What stands out on this target's surface? A cysteine: the first in the Cys-Pro-Tyr-Cys motif that glutaredoxins use for their thiol-disulfide chemistry. The target is a bacterial glutaredoxin, and the binder is a minibinder of 93 residues that covers this motif and the helix running on from it.

Target, glutaredoxin (possibly one domain of a longer protein): MAKVRMYCTRFCPYCIMAIRLLTKKGQEIEKIFVDDDPSLRDHMIEESQGRTTVPQIFIDEAHIGGYTDMVQLDHNDALDSLLTAEAAI

Binder, starting design: SKRAELRKTLKELRELLSSPKAQKEFIEAFPELLEGPDPAGSLLKHIQKFNDDPDTTDKEFQLMINIVKVIIKKVKERLANKGGGKHKKKKNQ

A model of the two together, with the target as the first chain:
Amino acid sequence: MAKVRMYCTRFCPYCIMAIRLLTKKGQEIEKIFVDDDPSLRDHMIEESQGRTTVPQIFIDEAHIGGYTDMVQLDHNDALDSLLTAEAAI
Amino acid sequence: SKRAELRKTLKELRELLSSPKAQKEFIEAFPELLEGPDPAGSLLKHIQKFNDDPDTTDKEFQLMINIVKVIIKKVKERLANKGGGKHKKKKNQ
């Protein structure tokens, strides 16, 4: 069972679409809202290898990227294995 | 229907962002939404796919409609404040 963490804002089209995709796969999401919080936004950028966009998605603390990166993984049939991967197994 | 309402709202955004000046204002106002080499095109494409998805719920439609309207309003306001757009200037926000 993977842990999904996502930096997002409340008024972001890509964030709505990312949440929808993950929720359709039955995934719980830890959402970190960076609205009007410059220090939290800076933290997101640091963890996201300089990426400044939202969302930024982490699966078991591995940085996946934004919505379009996640969609590409799903299209290539690579997302489900990441979501079901277990670090001990 | 909510799907039809989003389709109409998305058409308005697409028409607005067909202008290079409006695209510039979108990029400046929403740097957090800039995915790929064509941020406006990418956004329109993905919202279109969202609108076409039969599983999209009325709650999800309403959220997206509200967000797209905020984007349209902000871009139009920025165009009006810079004194050269097709829309009349009224207020700074």

What does the binder meet there? The cysteine is C12, with F11 before it and P13 and Y14 after it. I16 and M17 extend the greasy surface, while R20, K24 and R41 add positive charge around it. The binder answers with nonpolar side chains from two helices and with acids in and near its loops.

How far can the answers be trusted? Structures and outcomes alike are computed, not measured, so any verdict on binding below may turn out to be mistaken. Each design is compared with the parent, the best design so far.

## E32->N

E32 sits in a binder loop, resting against target V54 and sharing a backbone-to-backbone H-bond with it. The edit swaps its acid for a neutral amide. Would E32->N disrupt binding to the target?

Yes, binding is predicted to be disrupted, and the parent stays as it was. N32 keeps both contacts with V54, so the contacts alone don't explain the loss. The likely reason is charge: target R41 is close by, and asparagine offers it no negative partner.

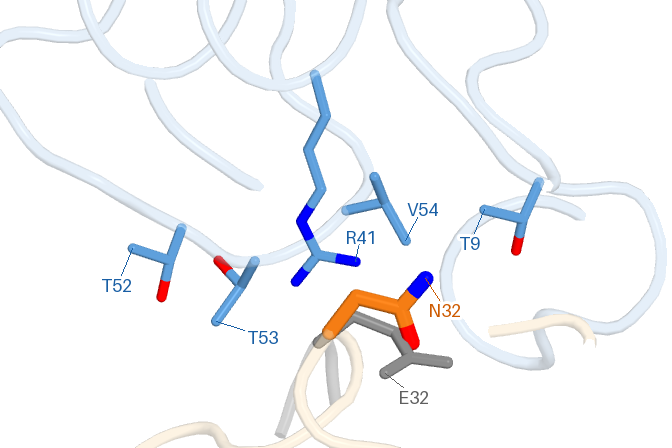
Close-up of E32->N, with the old side chain in gray, the new one in orange and target residues T9, R41, T52, T53 and V54 in blue. Dashes in these pictures mark polar contacts in a single prediction; the description keeps to bonds found in a majority of the models.

## I67->W

I67, on the binder's last helix, lies against target F11, C12, P13 and I16. What's the effect of I67->W on binding to the target?

Negative, by prediction, so the parent is kept. W67 still meets F11, P13 and I16 but loses C12. Around it, binder L33 also leaves C12 (moving onto Y14), I47 leaves P13 and F50 leaves I16, while E35 gains H-bonds to the backbone of Y67 and T68. Tryptophan is probably too bulky here and pushes its neighbors aside.

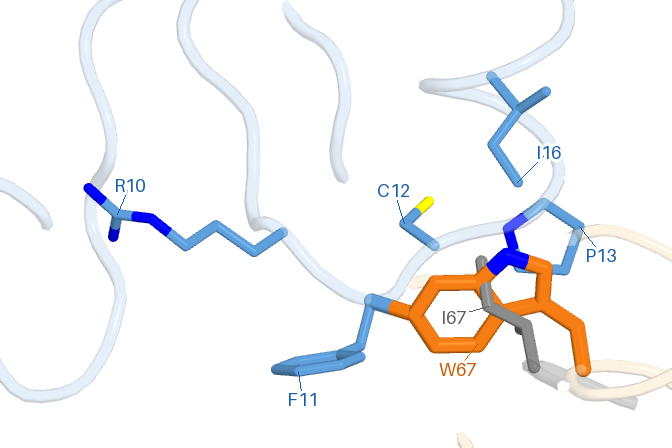
Close-up of I67->W, showing target residues R10, F11, C12, P13 and I16.

## E60->Y

E60, on the same binder helix, lies along target R20 and forms a salt bridge with it. Should I expect E60->Y to leave binding to the target intact, or change it?

Leave it about intact, the prediction says, and the parent doesn't change. The salt bridge is gone, but Y60 still lies against R20, and binder T56 now does too. Contact between the aromatic ring and the arginine may make up for the missing charge.

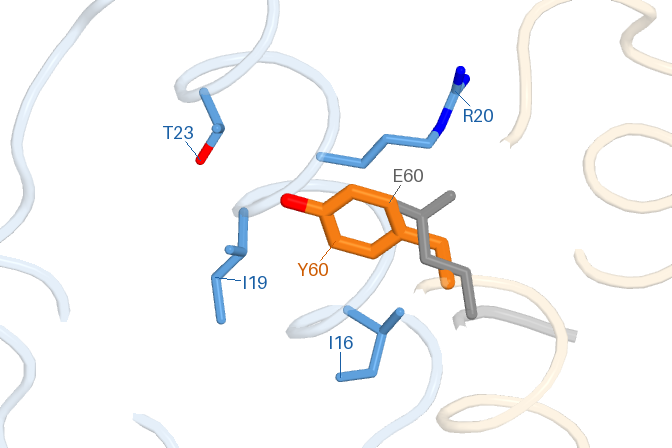
Close-up of E60->Y, showing target residues I16, I19, R20 and T23.

## I71->V

I71 is further along that binder helix, where it touches target P13. The edit trims one carbon from the side chain. Quick sanity check on I71->V: gain, loss, or wash?

A wash, as far as the model can tell, and the parent stands. V71 has no lasting contact with the target, so the shorter side chain seems to give up a touch on P13 that matters little.

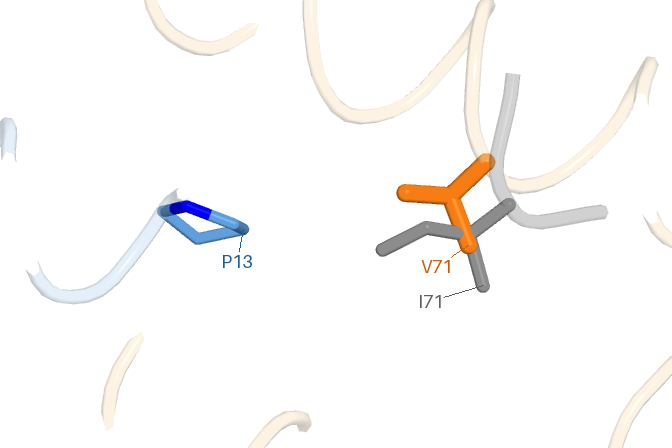
Close-up of I71->V, showing target residue P13.

## I47->Y

I47, on the binder's third helix, also rests on target P13. Would I47->Y disrupt binding to the target?

Yes, disruption is what the model expects, and the parent is retained. Y47 holds on to P13 and even adds M17. Elsewhere, though, binder F50 loses I16, I67 loses C12 and I71 loses P13. The larger ring probably gains its own contact at its neighbors' expense.

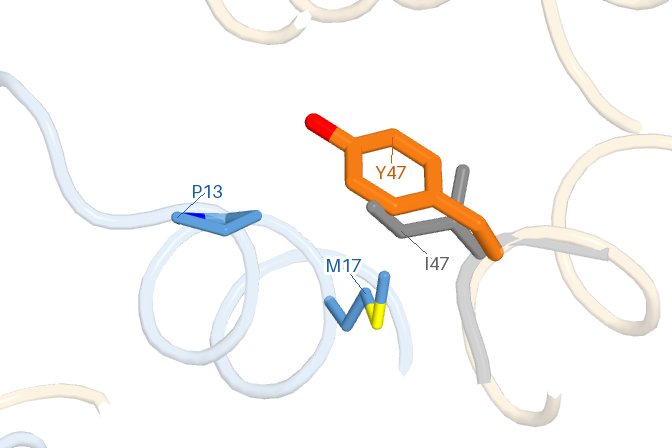
Close-up of I47->Y, showing target residues P13 and M17.

## E60->K

Back to E60, the parent's salt-bridge partner for target R20. This edit turns its negative charge positive. What's the effect of E60->K on binding to the target?

Negative, and by a wide margin in the prediction; the parent remains. The model gives no reliable placement for this design, so its new contacts can't be read. The likely reason is repulsion between the lysine and R20, which fits with the uncharged tyrosine being tolerated at the same position.

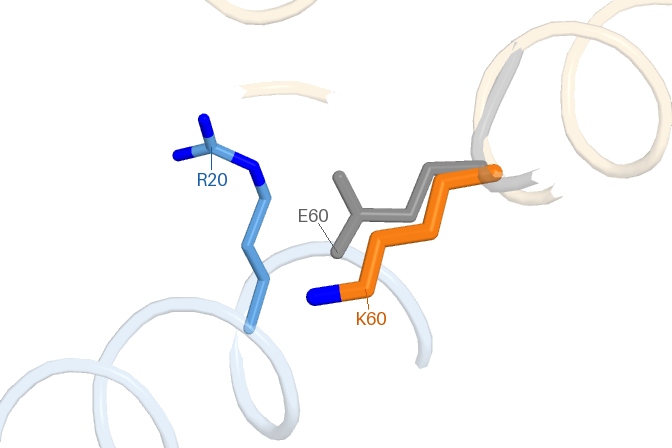
Close-up of E60->K, with the variant laid onto the earlier design's pose, showing target residue R20.

## E32->D

E32 returns as well, with its backbone H-bond to target V54. Aspartate keeps the acid on a shorter side chain. Should I expect E32->D to leave binding to the target intact, or change it?

Leave it roughly intact, according to the prediction, with no change of parent. D32 keeps both V54 contacts and forms a salt bridge with target R41. Set beside the weaker asparagine design, this suggests that the negative charge counts for more here than the side chain's length.

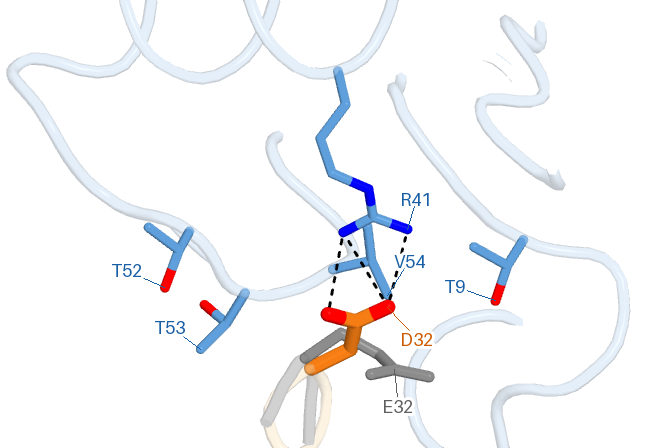
Close-up of E32->D, showing target residues T9, R41, T52, T53 and V54.

## I67->A

I67 touches target F11, C12, P13 and I16 in the parent, and this edit cuts it down to a single methyl group. Quick sanity check on I67->A: gain, loss, or wash?

A gain, the model predicts, so this design becomes the new parent and A67 is carried forward. A67 meets only F11 and P13, fewer residues than before. The likely reason is room: a small side chain may let the two surfaces settle together more easily, in keeping with the poor showing of tryptophan.

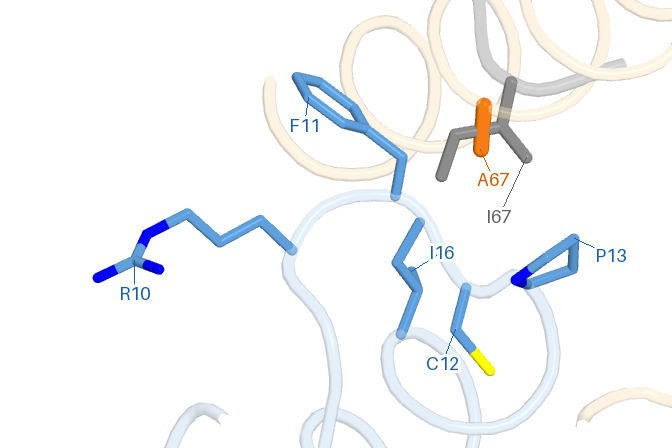
Close-up of I67->A, showing target residues R10, F11, C12, P13 and I16.

## A67->E

A67 now sits against target F11 and P13. The edit brings in a longer, charged side chain. Would A67->E disrupt binding to the target?

Yes, it is expected to weaken binding, and the parent with A67 stays. E67 reaches F11, P13 and I16, but binder L33 loses C12, I47 loses P13 and L63 loses I16. Binder E35 also shifts onto T68, close to the like charge of target D69. A bulky, charged group probably suits this nonpolar patch badly.

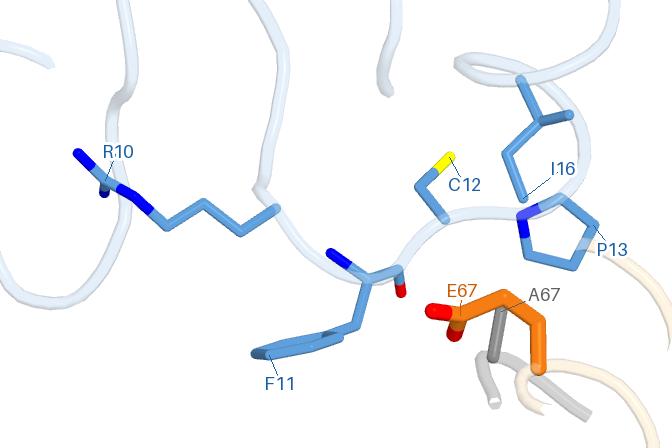
Close-up of A67->E, showing target residues R10, F11, C12, P13 and I16.

## L34->Y

L34 is in a binder loop and only grazes target T53. What's the effect of L34->Y on binding to the target?

Negative, in the model's estimate, so the parent is unchanged. Y34 does no more than graze T53 either. The changes are next door: binder E35 trades its H-bond with T53 for one with Y14, and S42 loses its own H-bond to Y14. The bigger ring may disturb this polar network from the side.

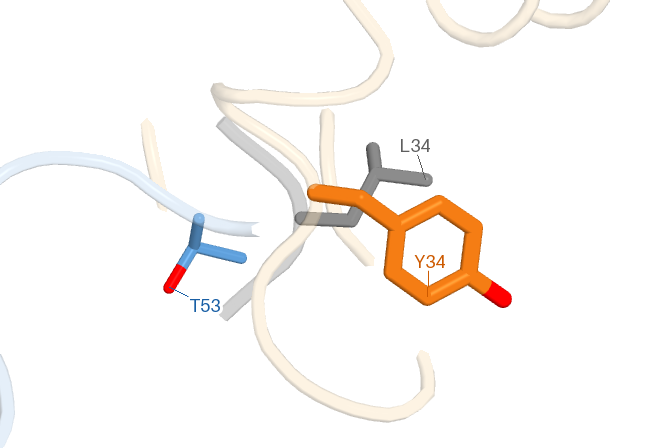
Close-up of L34->Y, showing target residue T53.

## L63->M

L63, on the binder's last helix, rests on target I16. Should I expect L63->M to leave binding to the target intact, or change it?

Leave it much as it was, on the prediction, and the parent holds. M63 keeps the contact with I16. The two side chains are both nonpolar and similar in size, which probably explains the even result.

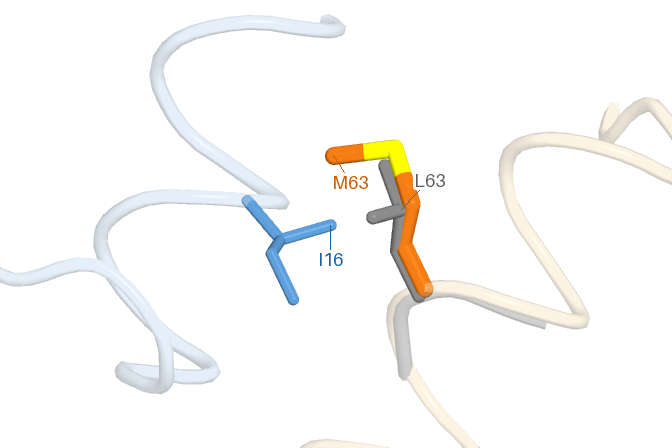
Close-up of L63->M, showing target residue I16.

## V70->I

V70, on the same binder helix, lies against target F11. The edit adds one carbon. Quick sanity check on V70->I: gain, loss, or wash?

A wash, by the model's reckoning, and the parent is kept. I70 touches F11 just as valine did, and the extra carbon seems to bring nothing that counts.

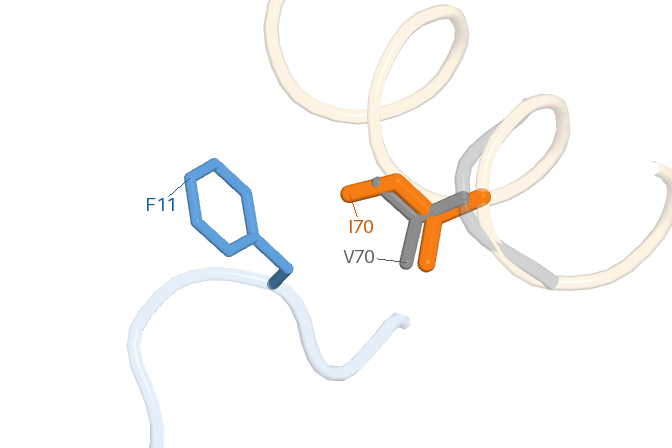
Close-up of V70->I, showing target residue F11.

## L43->F

L43, on the binder's third helix, lies against target P13 and Y14, and its backbone H-bonds to Y14. Would L43->F disrupt binding to the target?

Yes, severely, if the prediction holds, and the parent survives. F43 itself keeps every one of those contacts. What goes missing is nearby: binder E35 loses its H-bond to T53, S42 its H-bond to Y14, and L63 its contact with I16. The flat, bulkier ring probably fits poorly in this tight spot.

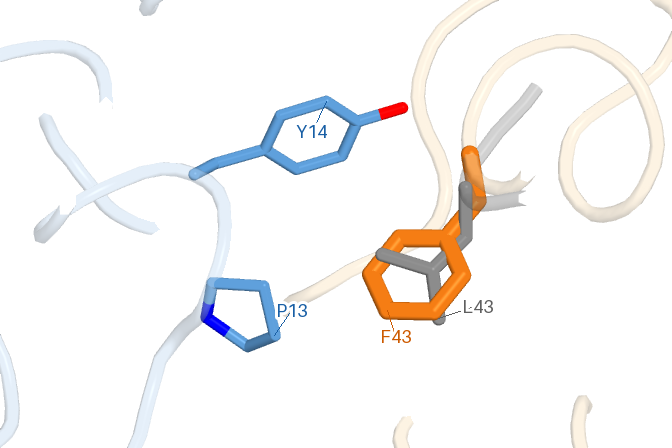
Close-up of L43->F, showing target residues P13 and Y14.

## A67->L

A67 touches target F11 and P13, and this edit restores a large nonpolar side chain. What's the effect of A67->L on binding to the target?

Negative, the model suggests, and the parent keeps its alanine. L67 reaches F11, C12, P13 and I16, and binder D55 gains a backbone H-bond to R20, but F50 and L63 both lose I16. Since leucine carries no charge, size is the likelier problem.

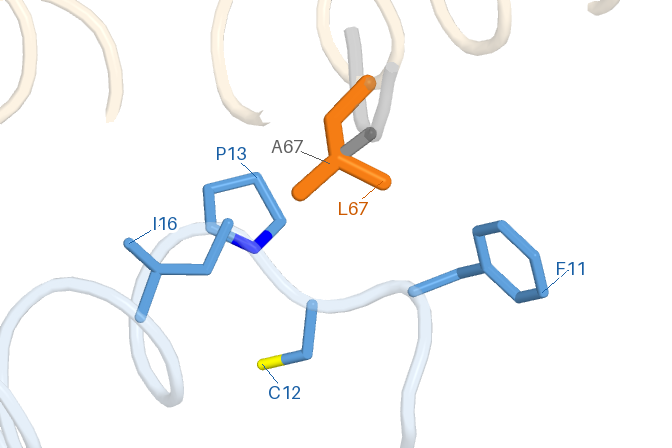
Close-up of A67->L, showing target residues F11, C12, P13 and I16.

## T56->V

T56, in a binder loop, H-bonds to target R20. Valine has a similar shape but can't make that bond. Should I expect T56->V to leave binding to the target intact, or change it?

Change it, for the better, the model predicts. This design becomes the parent, with V56 joining A67. V56 has only a marginal contact with R20, and binder F50 lets go of both I16 and R20. In return, E32 forms a salt bridge with R41, and D55 makes a backbone H-bond to R20. The contacts point both ways, so the reason stays open; perhaps the threonine's H-bond is dispensable while acids still hold R20.

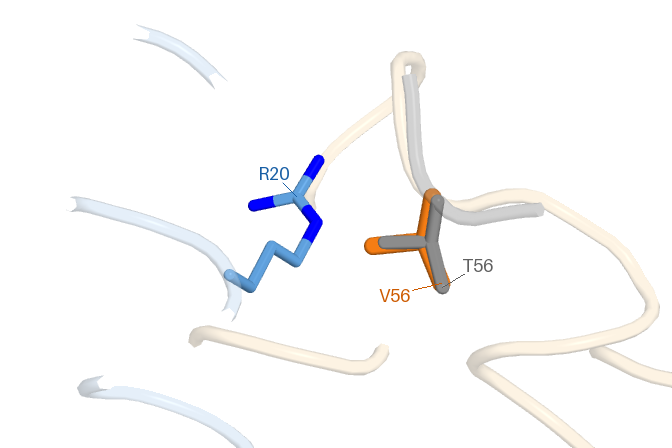
Close-up of T56->V, showing target residue R20.

## K86->A

K86 is near the end of the binder's last helix and has no lasting contact with the target. Quick sanity check on K86->A: gain, loss, or wash?

A wash, in the prediction, so the parent stays. A86 has no lasting contact either, and a change this far from the interface would be expected to matter little.

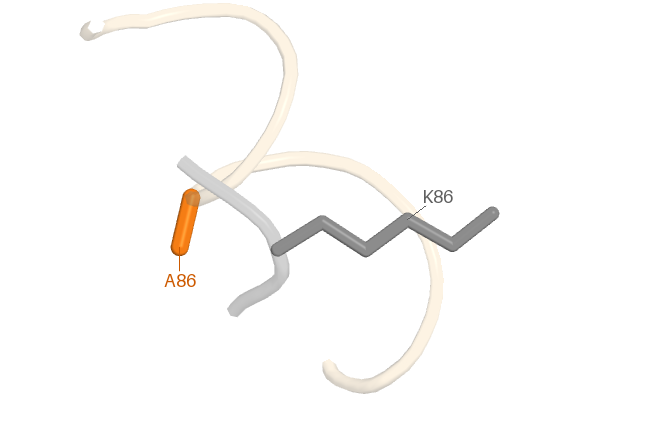
Close-up of K86->A, with the old binder laid onto the new pose and no target residue close enough to be drawn.

## The best design

Which design comes out on top? The one with I67->A and T56->V together, predicted to bind far better than the starting design.

Binder, best design: SKRAELRKTLKELRELLSSPKAQKEFIEAFPELLEGPDPAGSLLKHIQKFNDDPDVTDKEFQLMINAVKVIIKKVKERLANKGGGKHKKKKNQ

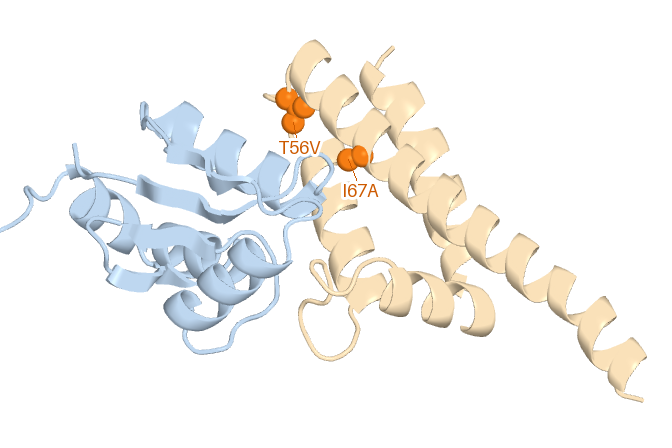
The whole final complex, with the target in pale blue, the binder in pale orange and the side chains that differ from the start as orange spheres.

## What this target wants

Which positions carry the interface? In the final model, binder L33, L43, I47, M64, A67 and I71 gather around target P13, several of them reaching its neighbors, while H46 and F50 extend the contact to M17. The predictions favor nonpolar side chains of modest size here. Position 67 wants a small one, since tryptophan, glutamate and leucine all fare worse than alanine. Aromatic rings are best avoided at 43 and 47, and at 34 on the edge. Close nonpolar swaps at 63, 70 and 71 look harmless.

Where does charge belong? Opposite the target's basic residues. An acid at 32 suits R41, and either acid will do. At 60, glutamate suits R20, tyrosine is tolerated and lysine is the one to avoid. D53 and D55 pair with R20 and K24 in the model, though neither was varied.

And the polar contacts? E35 and S42 H-bond to T53 and Y14, and those bonds are disturbed in two of the weaker designs, so they look worth protecting, though neither residue was tested directly. At 56, valine is favored over threonine: an H-bond lost is not always binding lost.